The starting design was a 67-residue minibinder whose two helices lay across the strands of its target, a SnoaL-like polyketide cyclase from Alphaproteobacteria, and reached an adjoining helix and loops. All structures were predicted, and effects on binding were computed from them rather than measured.

Target: MRHAVLAILALLVSATSSWAADVEANKQLYRNLMEDVWVKRQPAAIEKYLAPNFIEHNKNISSSIEGRKQFVAALLAGFSDYRAEIQIIVAEGDMVVARVEWTGTQDGPFLGRPATGNKLRFSTADFFRVENGKFVEHWDVVDSLPRAVAFGLVPPPAR

Starting design: MLTRRERKRRALVRFLEEMKRNLKYLLKELKKRGPDPDDAETQKAFINFIESQIKEAERIIKKLRKQ

Binder helix 1 ran from target Ile88 and Val90, past Val141 and Asp143, to the loop around Val154. Helix 2 lay alongside it, meeting target Asn58, Asn60, Phe127 and Trp139–Val142. This design was the initial parent sequence, replaced only when a variant improved on it. Mutations always refer to the binder.

F15L, in helix 1, left predicted affinity essentially unchanged. Phe15 had covered target Arg99 and Ser123–Ala125, whereas the smaller leucine met Arg99 and Ile88, and binder Leu12 lost target Ile88 and Val90. The aromatic ring appeared dispensable, but the mutation was not kept.

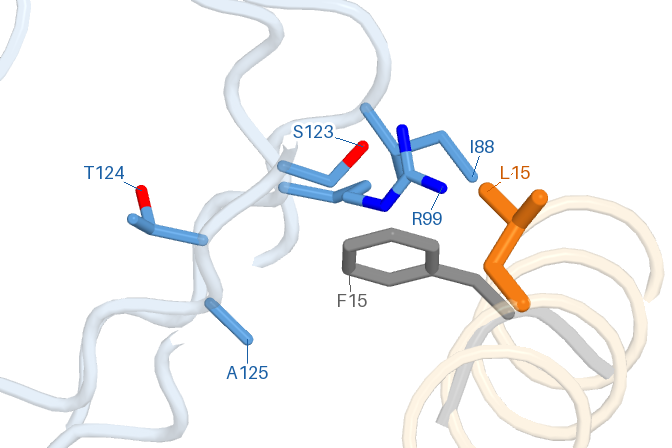
F15L near target Ile88, Arg99 and Ser123–Ala125, with the old side chain in gray, the new one in orange and target residues in blue. Here and below, any dashes link polar atoms that lie close in one sampled model; the text counts only contacts that most of the models share.

R5W was likewise expected to make little difference. Near the start of helix 1, Arg5 had only grazed target Val23 and Val90–Glu92. Tryptophan rested against Glu92, while binder Leu12 and Glu56 lost target Val90 and Trp139, respectively. Added bulk at this edge seemed to offer no net gain.

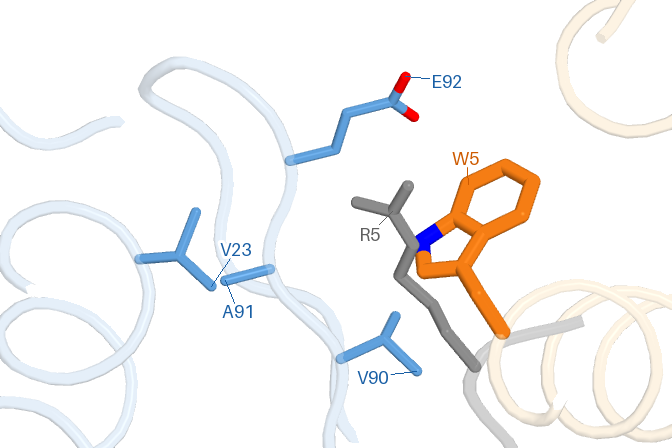
R5W beside target Val23 and Val90–Glu92.

With K8L/A11V/L26E/E29R, all in helix 1, predicted affinity fell sharply, and the binder could not be placed reliably. In the parent, Lys8 and, marginally, Ala11 had met target Ile88; Leu26 had sat among target Ser144, Leu145, Ala148 and Val154, and Glu29 against Val154 and Pro155. A charge in the largely nonpolar site of Leu26 was a plausible liability, though not one tested alone.

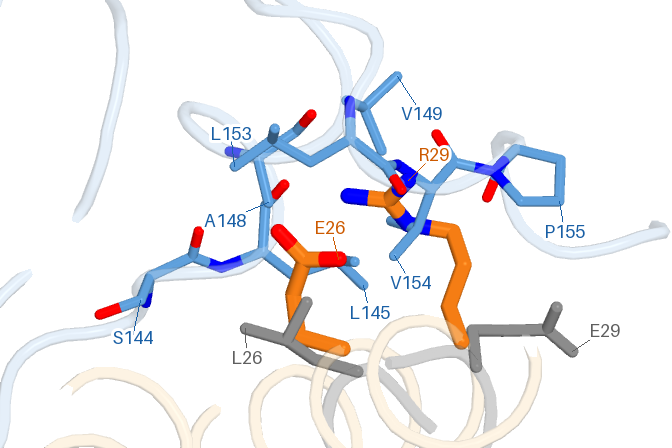
L26E/E29R laid onto the parent pose, near target Leu145, Ala148, Val154 and Pro155.

F15Y/N22F/Y25L/Q53M was also expected to reduce affinity greatly and gave no dependable binding geometry. Besides adding a hydroxyl at position 15, it removed side chains that had hydrogen-bonded to the target: Asn22 to Asp143, Tyr25 to the backbone of Pro155 and Pro156, and Gln53, in helix 2, to the backbone of Asp140 and Val142. Their nonpolar replacements could not supply these bonds, which may explain the loss.

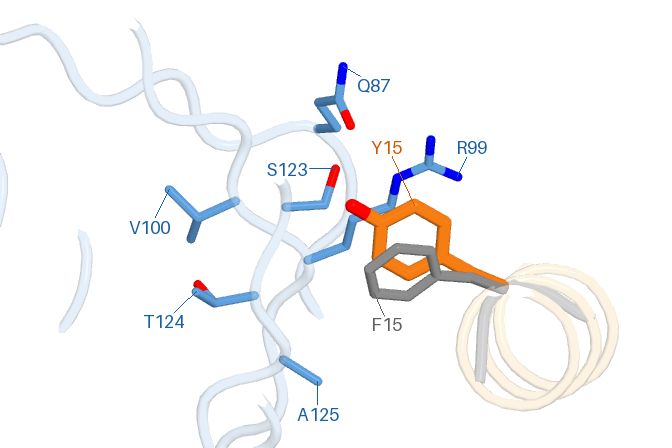
F15Y laid onto the parent pose, near target Arg99 and Ser123–Ala125.

Predicted affinity rose with I60L, in helix 2. Ile60 had touched target Phe127, and leucine reached Trp139 as well. Binder Leu16, Lys63 and Leu64 gained target Ala125, Phe127 and Val97, respectively, while Glu56 loosened its hold on Trp139 and Val141. Leucine branches farther from the backbone, which probably suited these aromatic residues better. This design became the parent sequence.

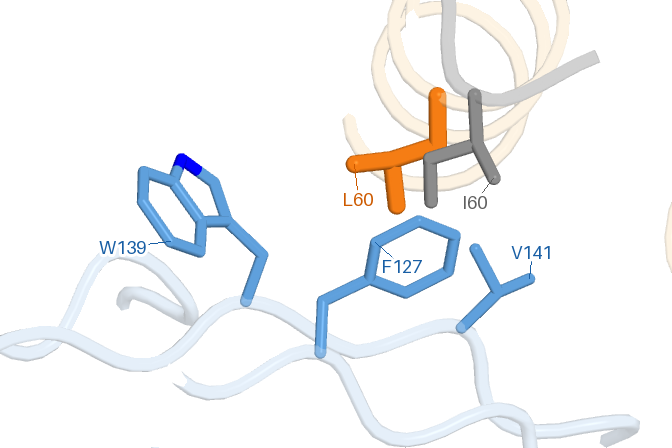
I60L with target Phe127, Trp139 and Val141.

L16I had no appreciable effect on predicted affinity. Leu16, in helix 1, had contacted target Ala125, Phe127 and Val141, and isoleucine retained all but Val141. This hydrophobic patch apparently accepted either isomer, and the parent stood.

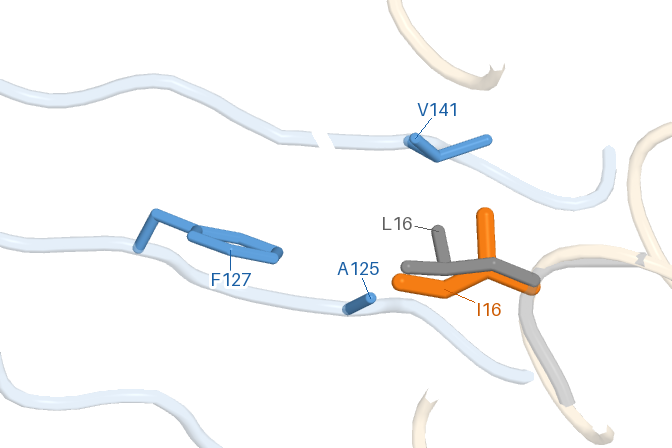
L16I facing target Ala125, Phe127 and Val141.

A large drop in predicted affinity followed L23A/L26Y/F46Y/L64F. In helix 1, Ala23 gave up the faint contacts of Leu23, and Tyr26 kept the partners of Leu26. In helix 2, Tyr46 drew back from target Ser144, while Phe64 stayed on Val97 and Phe127. Binder Leu16 and Ala57 also lost target Ala125 and Val141, respectively. These modest changes did not readily explain so large a drop.

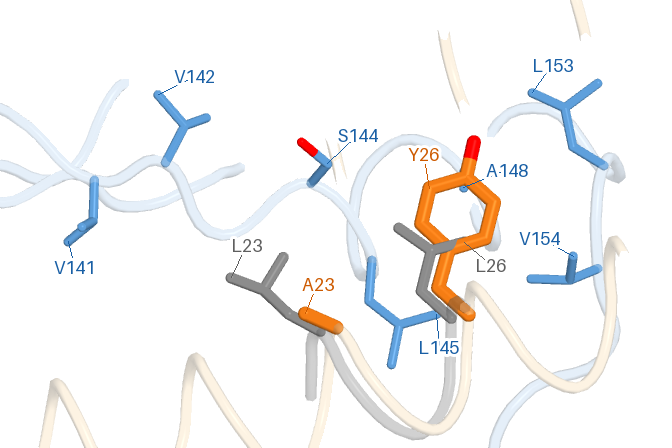
L26Y/L23A near target Val141, Ser144, Leu145, Ala148 and Val154.

K8L/F15I/E56F/A57L was expected to weaken binding substantially. Leu8 kept target Val90 but lost Ile88, and Ile15 traded Ser123–Ala125 for Ile88. In helix 2, Phe56 engaged target Phe127 and Val141, and Leu57 met Val141 as alanine had. Binder Leu16 lost both Ala125 and Val141 of the target, suggesting that the bulkier pair crowded helix 1 off the strands.

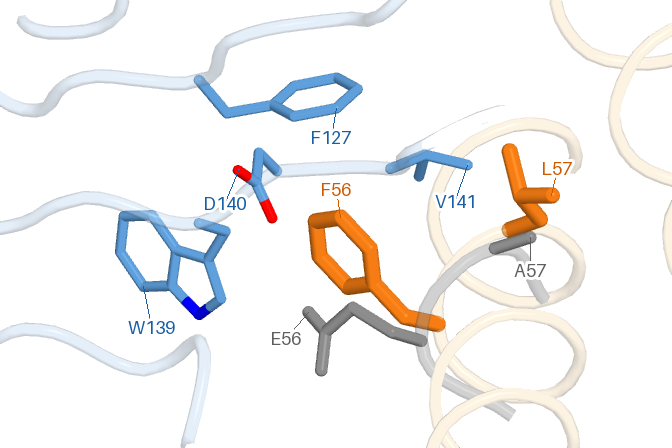
E56F/A57L beside target Phe127 and Trp139–Val141.

For F49Y, in helix 2, predicted affinity held steady. Phe49 had leaned against target Asn58 and Asn60; tyrosine stayed on Asn60 and hydrogen-bonded to Asn58. The hydroxyl suited this polar loop, but its bond may only have repaid the cost of shedding water. It was not adopted here.

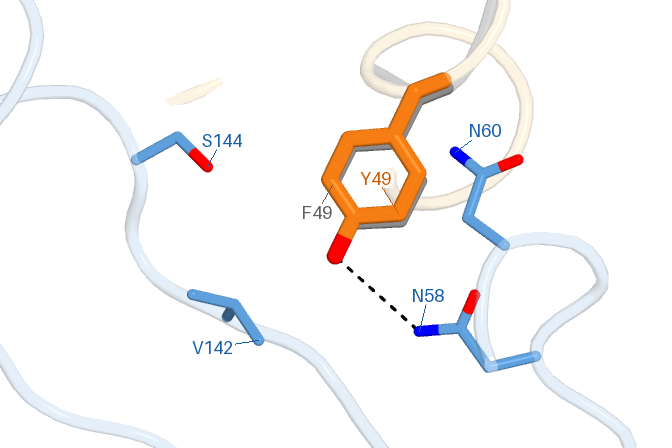
F49Y near target Asn58 and Asn60.

E56M also proved neutral in the prediction. Glu56 had only brushed target Trp139–Val141, whereas methionine settled against His57, Trp139 and Val141. The flexible nonpolar chain fitted, but the added contact gave no evident advantage, and the parent was retained.

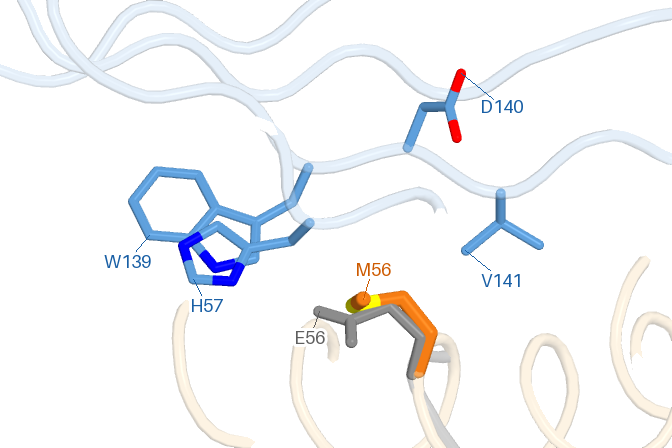
E56M among target His57 and Trp139–Val141.

Predicted affinity declined steeply with N22L/L30I/E56Y/L64W. Leu22 remained against target Leu145 but forfeited the hydrogen bond to Asp143, and nearby binder Tyr25 lost its bond to the target Pro156 backbone. Ile30 preserved the contact with target Val154, Tyr56 met Trp139, and Trp64 exchanged Phe127 for Val90 while keeping Val97. Lost polar anchoring and added bulk could both have contributed.

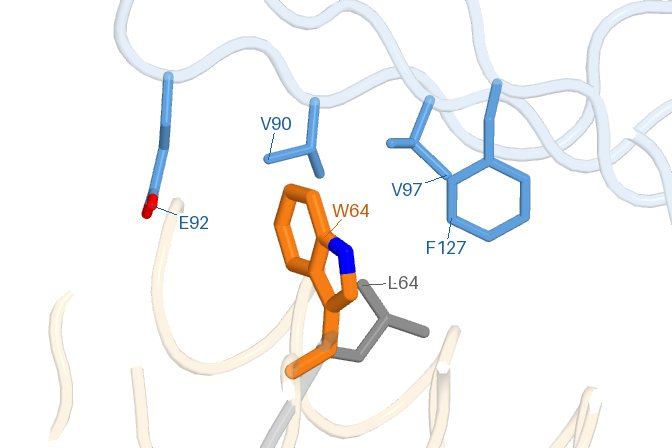
L64W near target Val90, Glu92, Val97 and Phe127.

Y25V/L26I/F49A/A57V was expected to reduce affinity. Valine could not reach the target prolines that Tyr25 had engaged, Ile26 lost target Val154, and Ala49 no longer reached the asparagine loop. Val57 remained on target Val141, but binder Leu16 lost Ala125 and Val141 of the target. New contacts from helix 2 apparently did not make up for the shortened side chains.

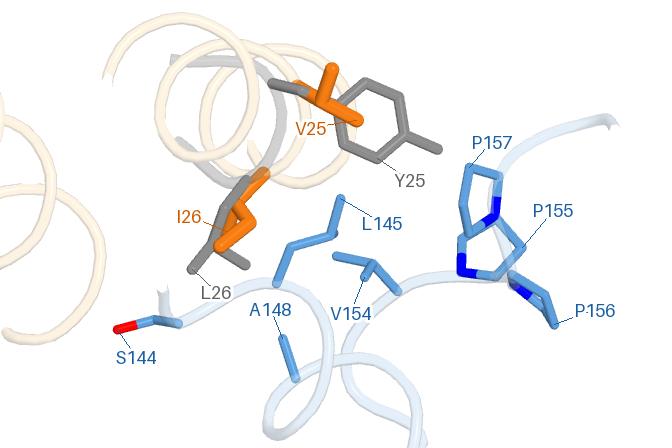
L26I/Y25V near target Leu145, Ala148 and Val154–Pro157.

A11Y/L12Y/F46H/Q53K lowered predicted affinity markedly. Both new helix 1 tyrosines formed hydrogen bonds, Tyr11 to target Arg99 and Tyr12 to the backbone of Ala98 and Arg99. In helix 2, however, His46 left target Ser144, and Lys53 gained a salt bridge with Asp140 but lacked the bond of Gln53 to the Val142 backbone. Binder Leu16, Lys63 and Leu64 also lost contacts, so the new bonds may have come at the expense of overall fit.

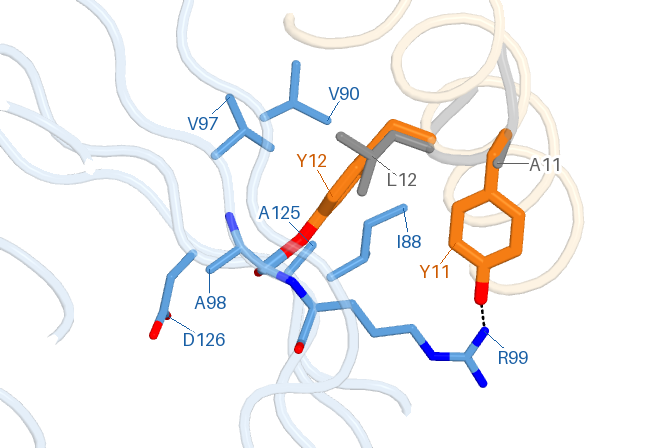
L12Y/A11Y over target Ile88, Val90 and Val97–Arg99.

With L16R/F49L/L60K/Q67S, predicted affinity dropped far below that of the parent, and the binder adopted another pose. Arg16 had no stable partner, Lys60 hydrogen-bonded to target Gln70, Leu49 moved to target Phe71, Leu111, Phe151 and Leu153, and terminal Ser67 lost the contact of Gln67 with target Glu92. Charges replacing the two leucines on target Phe127 probably disfavored the original arrangement.

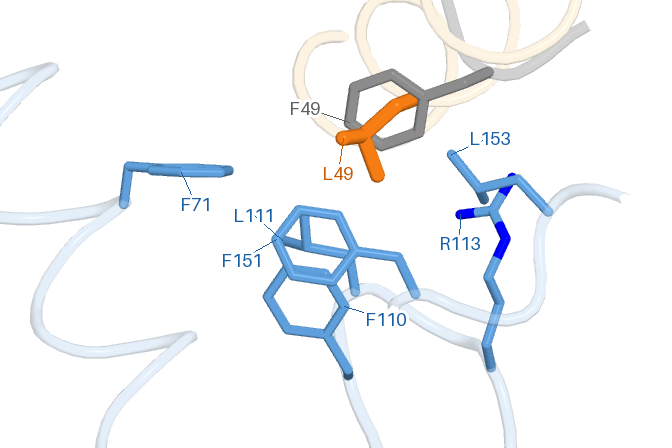
F49L near target Phe71, Leu111, Phe151 and Leu153, with the parent laid onto the new pose.

R33N was not expected to alter affinity noticeably. Late in helix 1, Arg33 had hydrogen-bonded to the backbone of target Gly152 and Leu153, whereas the shorter asparagine made no lasting contact. These peripheral bonds seemed to contribute little, and the parent was unchanged.

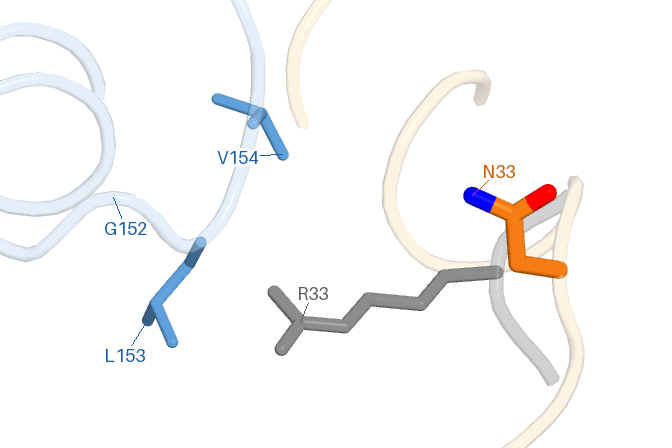
R33N beside target Gly152–Val154.

F15L/L16I/M19I/F49Y was expected to enhance affinity and became the parent sequence. Leu15 contacted target Arg99 and Ala125, Ile16 kept Ala125, Phe127 and Val141, and Ile19 retained Val141 and Asp143 while giving up Ala125. Tyr49 again hydrogen-bonded to target Asn58. Binder Leu23 and Phe46 gained target Ser144 and Leu153, respectively, perhaps because more compact side chains let the helices settle. F15L, L16I and F49Y had each been neutral alone, but M19I was never isolated, so the gain could reflect either that mutation or the combination.

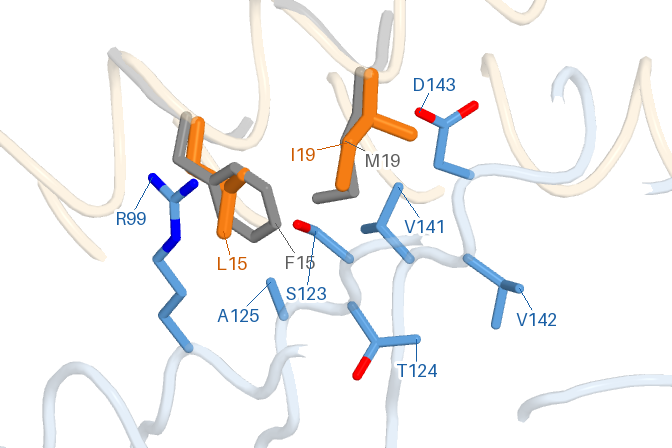
M19I/F15L near target Arg99, Ser123–Ala125 and Val141–Asp143.

The best design overall was therefore F15L/L16I/M19I/F49Y/I60L, which had a confidently modelled interface and higher predicted affinity than the starting design.

Final design: MLTRRERKRRALVRLIEEIKRNLKYLLKELKKRGPDPDDAETQKAFINYIESQIKEAERLIKKLRKQ

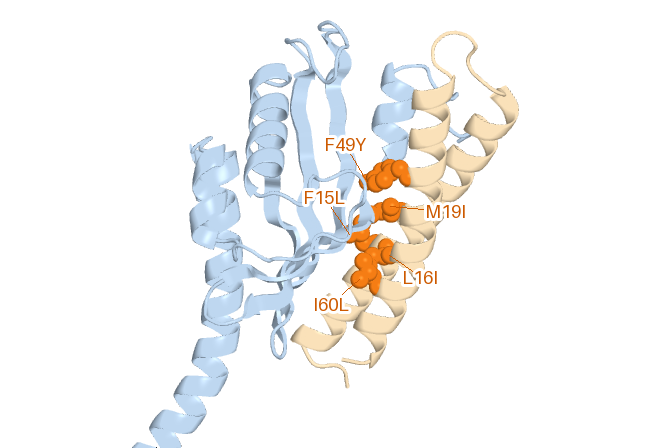
The final complex, with the target in pale blue, the binder in pale orange and side chains that differ from the start as orange spheres.

Taken together, the predictions favored medium-sized aliphatic side chains at binder positions 12, 15, 16, 19, 60 and 64, covering the target strands from Ile88 and Val97 to Phe127, Trp139 and Val141. Leucine at position 60 was the only individually demonstrated gain. The best design also kept Leu26 against target Leu145, Ala148 and Val154, aromatic rings at 46 and 49, and the hydrogen bonds of Asn22, Tyr25 and Gln53. Binder positions 5, 33 and 56 tolerated the single mutations tried. Charges at 16, 26 or 60, added bulk at 12, 57 or 64, and replacement of Asn22, Tyr25 or Gln53 all accompanied lower predicted affinity and appeared best avoided, although each was tested only alongside other mutations.